A nanobody against a Mycobacteriales ATP-binding protein

A helical phenylalanine marks this site on an ATP-binding protein from Mycobacteriales, with acidic and aliphatic residues around it and a strand alongside.

Target sequence: MMTHRGGRHMAVEVKIGITDSPRELTIASTLTSDKAFAEVEAALGGKQQLLSLVDDKGARYLIPVTKIAYVEVGASENRRVGFGS

Starting nanobody: QVQLQESGGGLVQPGGSLRLSCAASGSRILFPLMGWYRQTPGNQRELVATIRLDGSATYADSLKGRFTISRENAENTVYLQMNSLKPEDTAIYYCKYDRGSYSSGGGAYWGQGTQVTVSS

The two are predicted to dock like this:
Amino acid sequence: MMTHRGGRHMAVEVKIGITDSPRELTIASTLTSDKAFAEVEAALGGKQQLLSLVDDKGARYLIPVTKIAYVEVGASENRRVGFGS
Amino acid sequence: QVQLQESGGGLVQPGGSLRLSCAASGSRILFPLMGWYRQTPGNQRELVATIRLDGSATYADSLKGRFTISRENAENTVYLQMNSLKPEDTAIYYCKYDRGSYSSGGGAYWGQGTQVTVSS
């Protein structure tokens, strides 16, 4: 009996721009898009020092709020979001 | 892709109030800086107010005390409460959402503008 890895993961792509750097961190979050956005808003809205996210492999990322330039929350797994025109 | 839409402009008498709104559609981006600018014919757009992600705001000196900027991050929306309006406040008002200078994806988005007319 061969066991197959389960279906598609439901990750939401969270892209984090880093202050004073061209670098952009991408985290595949298992949260829904709405929950990921709410978590980011809570962290960045003034009372927290860190944004904490867990990716789809269980790894935890701790990002100092002072190092965050912007956050983009995708609607679906691995989807990249472009600029406005 | 982000598209911005202003609303809340219109005709108002001197001393009146208006509340402008700007909503973003498309991508869900938390912008570090949102703001309002205004423009009269033949002039450059001038800053009215900006607001950072943490809610801290900066206003043009000439507007101190009459206008209040606020933002609702969950709705990706910025507001401008305009009180004690004067004829010289007549202009097209634009919202601006800015991703910052180091964004790999580039800088700022502008709305299409909403007309505010203050006349007796």

Numbering runs sequentially along each chain and follows no antibody scheme. All structures are modelled, and every verdict on binding is a prediction from the computed interface, with nothing measured.

The phenylalanine is the target's F37. Initially, the binder's R28 and L30, both in CDR1, rest against it while their backbones pair with the target strand at V73 and V71. CDR2 meets target L44, and CDR3 reaches target Y70. Each variant is built on, and compared with, the best design so far, the incumbent.

The first variant changes Y to M at position 102 in CDR3 and is predicted to bind more tightly, becoming the incumbent. The tyrosine only grazes target D20, and the methionine has no lasting contact. The binder shifts on the target, but the contacts do not explain the gain.

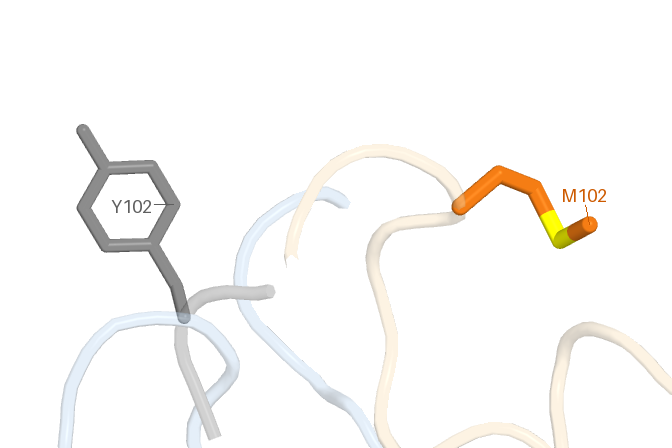
Y to M at 102, with the old binder overlaid on the new pose and no target residue near enough to draw; close-ups show old side chains gray, new ones orange and target residues blue. Each close-up shows one of several predicted models, with close polar atoms joined by dashes; a bond that most other predictions lack is treated as absent in the text.

Changing R to K at position 28, with G to A at 100 in CDR3, is predicted to weaken binding. Lysine preserves the salt bridge to target D34, the contact with F37 and the backbone pairing. Position 100 merely brushes the target's T19 before and D20 after. Neither mutation has an evident fault, and both are dropped.

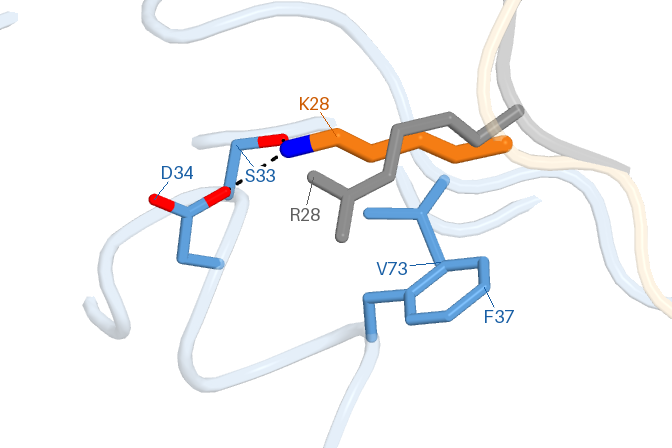
R to K at 28, with target S33, D34, F37 and V73.

L to Y at position 53 in CDR2, with S to F at 101 in CDR3, gives a predicted gain, and both are kept. Leucine lies against target L44 and G45; tyrosine retains L44 and both leans on and hydrogen-bonds to E41. The binder's L30 also gains contacts, while its N73 loses a bond to target E41. As F101 has no stable contact here, the tyrosine is the likelier cause, though it is not tested alone.

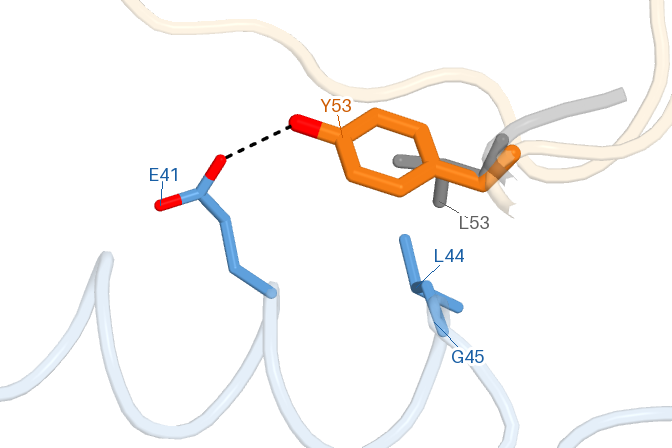
L to Y at 53, with target E41, L44 and G45.

R to H at position 99 in CDR3 ranks far worse and is discarded. In the incumbent, arginine only skims target A69 and Y70, and histidine holds nothing steadily. The binder shifts, and its S27 and P32 lose contacts with the target strand, so arginine may support the overall placement.

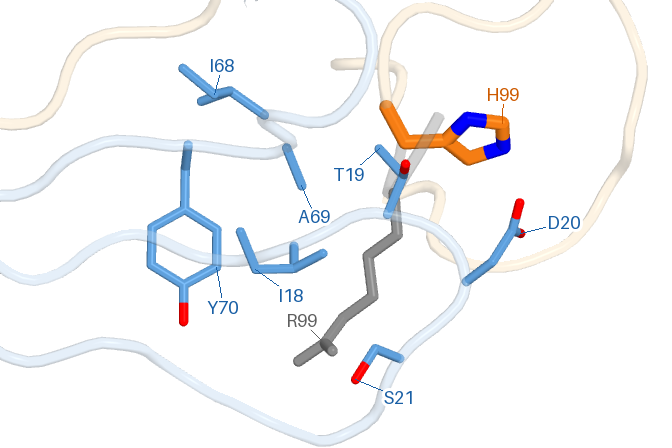
R to H at 99, near target D20, A69 and Y70.

Combining R to Q at position 28 with R to H at 99 brings a large predicted loss. Glutamine keeps the backbone pairing with target V73 but gives up S33, D34 and F37, while histidine settles against target Y70. Since the histidine is costly alone, the glutamine's share is uncertain. Neither is kept.

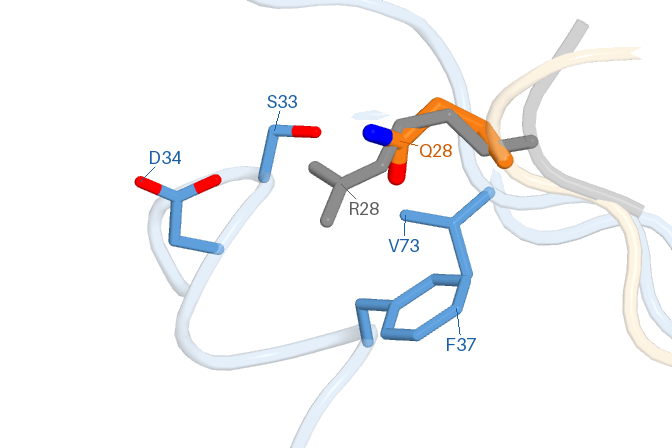
R to Q at 28, with target S33, D34, F37 and V73.

L to V at position 30, with Y to F at 97 in CDR3, ranks far worse and is rejected. The incumbent's L30 nestles among target F37, V40, E41, L44 and V71, whereas its Y97 has no regular contact. The variant cannot be placed reliably, and blame cannot be assigned to either mutation.

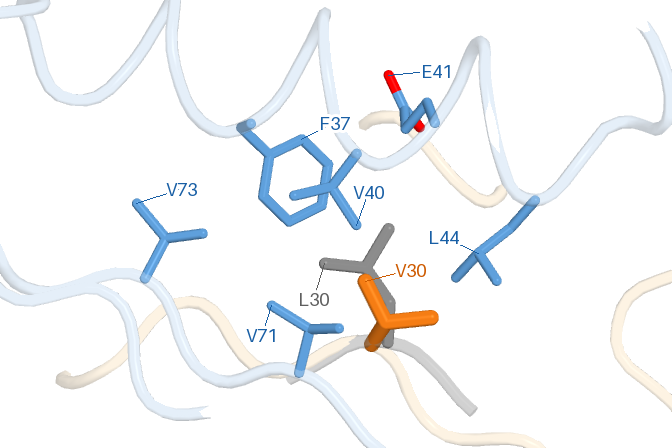
L to V at 30, with target F37, V40, L44 and V71.

R to D at position 28 is predicted to destabilize the complex severely and is dropped. Arginine hydrogen-bonds to target S33, pairs with D34 and covers F37. With aspartate, no dependable pose emerges, plausibly because a short acidic side chain would repel D34 and offer F37 little surface.

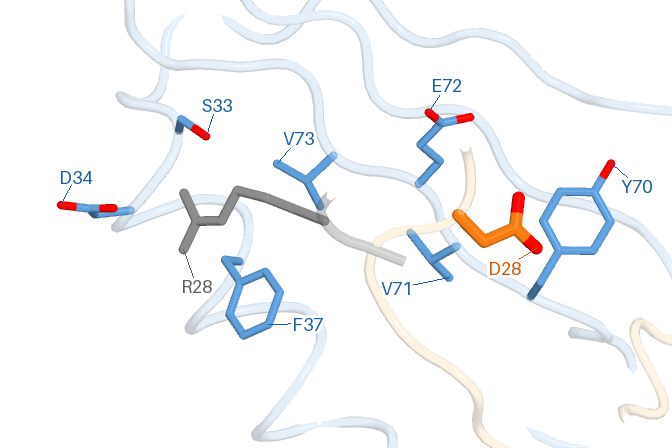
R to D at 28, overlaid on the earlier pose, with target S33, D34 and F37.

With Y to D at position 53 and S to T at 104 in CDR3, binding is predicted to be much weaker, and the incumbent stays. The pose becomes uncertain. The binder's S104 has no steady partner to lose, but aspartate would replace a hydrogen bond to target E41 with a like charge, making it the likelier culprit.

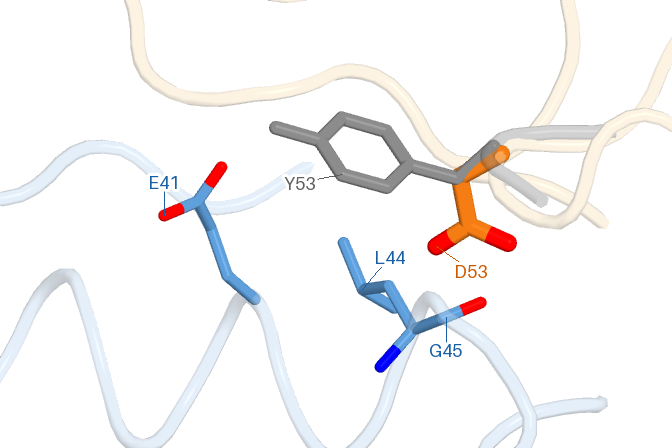
Y to D at 53, overlaid on the earlier pose, with target E41, L44 and G45.

Three mutations come together: I to H at position 29, L to F at 30 and Y to H at 53. They rank far worse and are discarded. The original residues touch target E72, the F37 patch and E41, respectively, and the variant has no trustworthy pose. Phenylalanine may crowd the patch, but the effects cannot be separated.

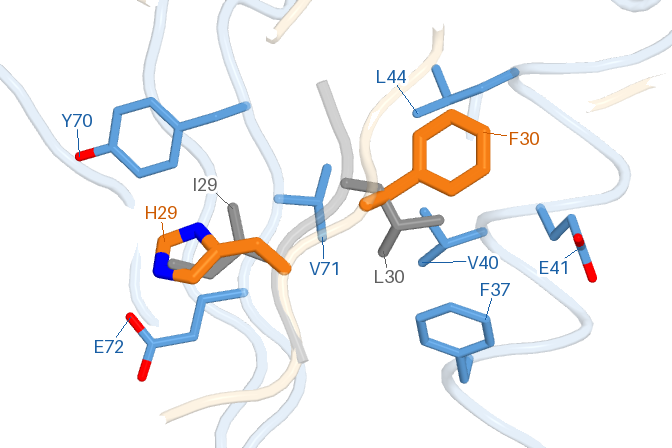
L to F at 30 and I to H at 29, with target F37, L44, V71 and E72.

M to A at position 34 in CDR1, Y to I at 53 and G to A at 106 in CDR3 give a large predicted loss and are not retained. Binder positions 34 and 106 make no lasting contact either way. Isoleucine keeps target L44 but loses E41, and the binder's L30 withdraws from target L44 and V71. Effects on the nanobody's own fold could also contribute.

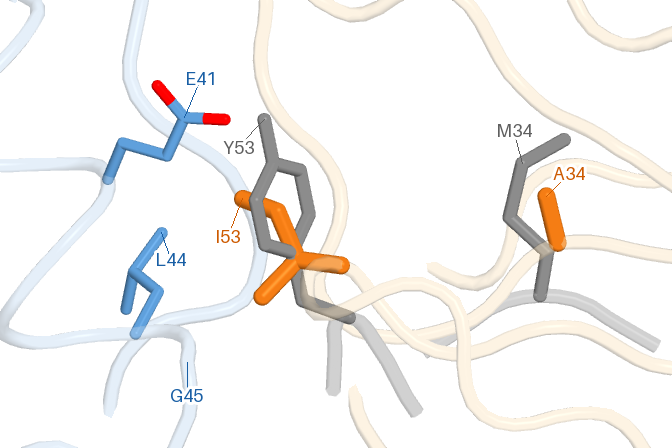
Y to I at 53 and M to A at 34, with target E41, L44 and G45.

Y to A at position 53, alone, is predicted to weaken binding greatly, so tyrosine stays. Alanine still touches target L44 but cannot hydrogen-bond to E41, and the binder's L30 loses target V71. The binder's N73 regains its bond to target E41, apparently too little compensation. In this setting the tyrosine side chain matters.

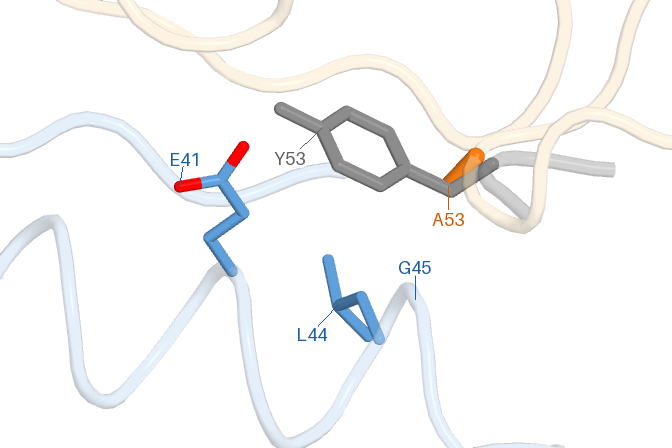
Y to A at 53, with target E41, L44 and G45.

G to K at position 26 in CDR1, with M back to Y at 102, ranks better and becomes the incumbent. Where glycine has no steady contact, lysine lies along target E72 and forms a salt bridge, while the binder's S27 loses its hydrogen bond to that glutamate. Position 102 stays unengaged, so the charge pair is the probable, though unisolated, source of the gain.

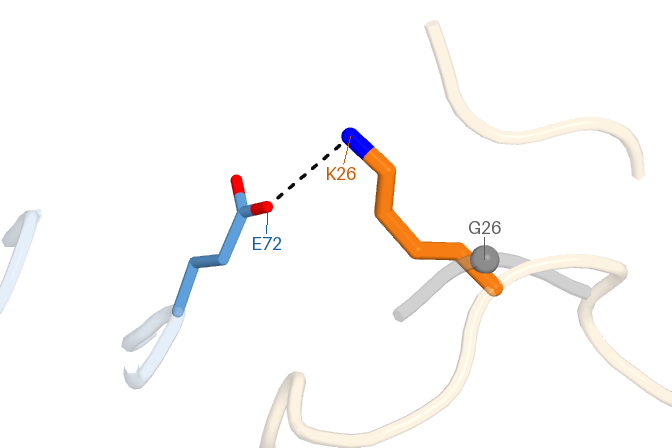
G to K at 26, with target E72.

P to Q at position 32 in CDR1 is predicted to stabilize the complex and is carried forward. Proline touches target L44, I68 and A69. Glutamine retains only A69 but adds a backbone hydrogen bond to it. Proline lacks a backbone NH, so replacing it probably lets CDR1 extend its pairing along the strand.

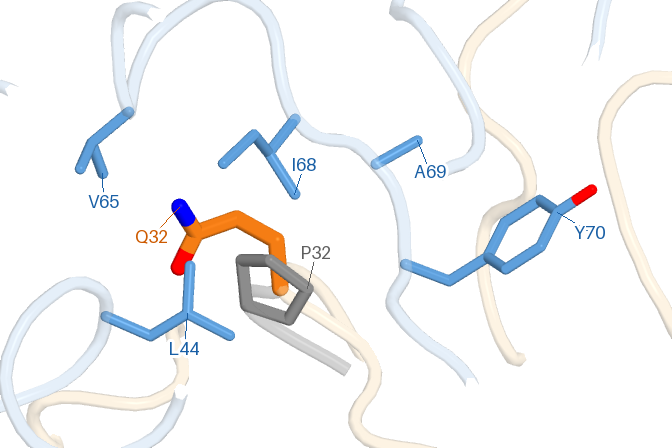
P to Q at 32, with target L44, I68 and A69.

L to Y at position 30, with Y to Q at 53, is predicted to bind far more weakly and is set aside. The new tyrosine keeps the backbone pairing with target V71, but of leucine's hydrophobic partners only L44 remains, suggesting that the ring fits poorly. Glutamine trades target E41 for a hydrogen bond to the backbone of L44. Either mutation could contribute.

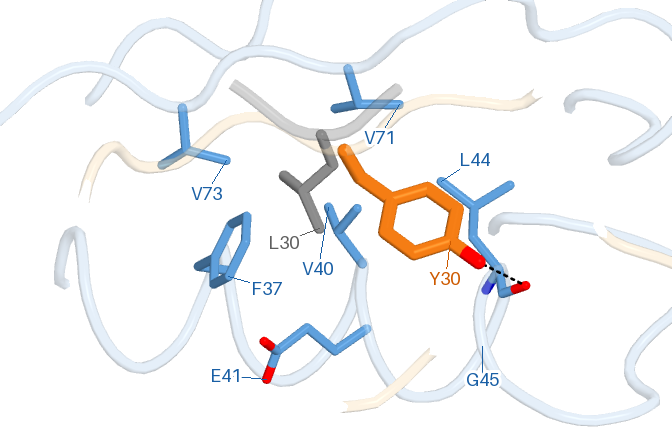
L to Y at 30, with target F37, V40, L44 and V71.

R to P at position 28 produces a large predicted loss and is rejected. All of arginine's contacts, with target S33, D34, F37 and V73, disappear. The binder shifts, and its K26 loses the salt bridge to target E72. Lacking both a charge and a backbone NH, proline probably undermines side-chain and strand interactions together.

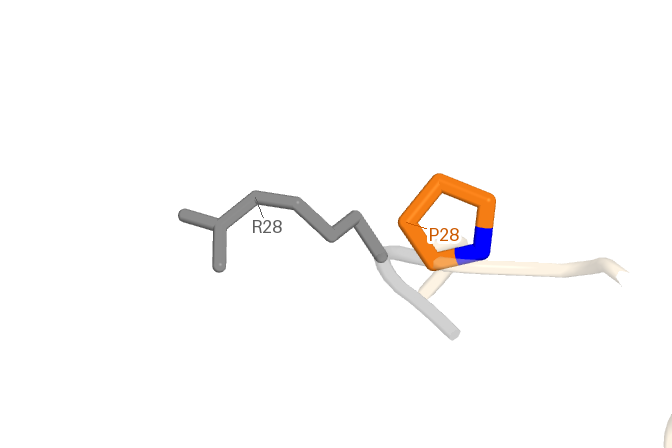
R to P at 28, with the old binder overlaid on the new pose and no target residue near enough to draw.

I to V at position 29, L to V at 30 and Y to S at 53 together are predicted to strengthen binding, and all are kept. The binder's V29 holds target E72 but releases Y70, and its V30 retains target F37, V40, L44 and the backbone pairing with V71. Serine gives up target E41 and hydrogen-bonds to the backbone of L44. Binder residues Q32, D54 and A74 gain bonds to target I68, L44 and E41, respectively. Valine at 30 and alanine at 53 each appear in much poorer variants, so these smaller residues may work as a set, letting the backbones approach.

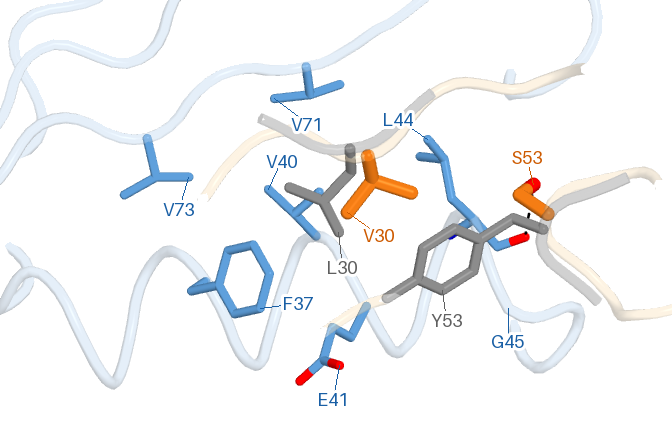
L to V at 30 and Y to S at 53, with target F37, V40, E41 and L44.

F to M at position 101 ranks about the same, so the incumbent stands. Phenylalanine now rests on target S21 and P22, which methionine only brushes. The binder's R99 gains contact with target Y70, perhaps offsetting the difference.

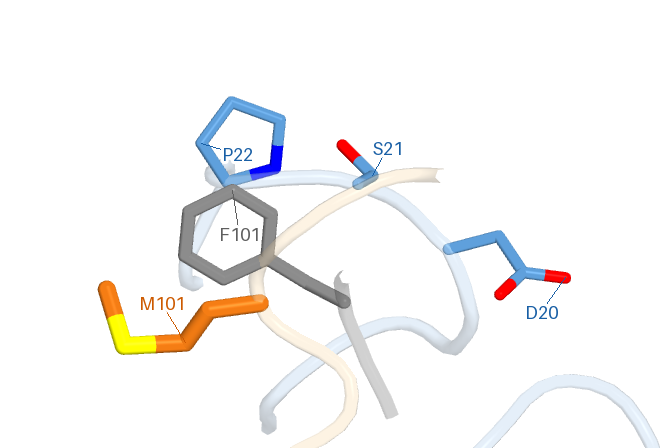
F to M at 101, with target D20, S21 and P22.

F to L at position 31 in CDR1, with G to R at 100, is predicted to destabilize the complex markedly and is dropped. Leucine loosens phenylalanine's contact with target Y70. Arginine loses glycine's backbone bond to target D20, and the binder's F101 leaves target S21 and P22. A salt bridge between the binder's R99 and target E24 apparently cannot compensate, and neither mutation is isolated.

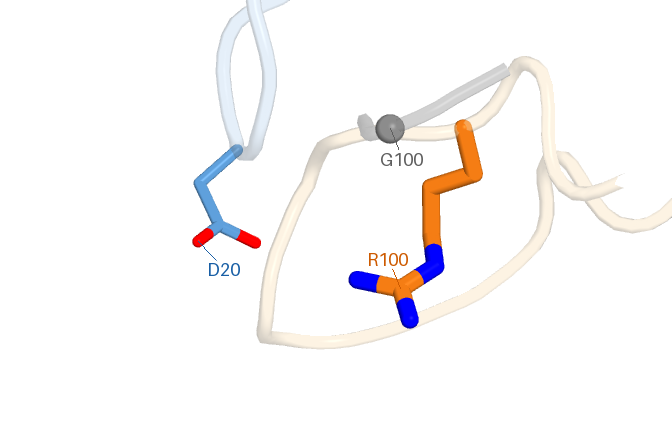
G to R at 100, with the old binder overlaid on the new pose, beside target D20.

The best design overall carries K26, V29, V30, Q32, S53 and F101, with Y102 restored. It ranks far better than the start, and its predicted interface is confident.

Final nanobody: QVQLQESGGGLVQPGGSLRLSCAASKSRVVFQLMGWYRQTPGNQRELVATIRSDGSATYADSLKGRFTISRENAENTVYLQMNSLKPEDTAIYYCKYDRGFYSSGGGAYWGQGTQVTVSS

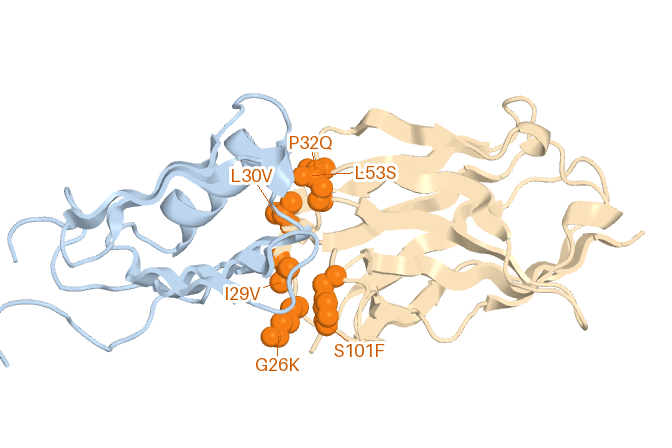
The final complex, with the target pale blue, the binder pale orange and side chains that differ from the start as orange spheres.

The predictions favor a CDR1 whose backbone at positions 28, 30 and 32 pairs with target V73, V71 and A69, without proline at 28 or 32. They favor arginine at 28 for target S33, D34 and F37, lysine at 26 for target E72, and an aliphatic residue at 30 for the F37 patch. Position 53 does best with a hydrogen-bond donor matched to its neighbors: tyrosine reaching target E41 alongside the binder's L30, or serine reaching the target's L44 backbone alongside the binder's V29 and V30. They also favor keeping R99 and, less separably, F31 and G100, while 101 accepts phenylalanine or methionine. Acidic residues at 28 or 53 and aromatic rings at 30 appear only in poorly ranked variants and are best avoided.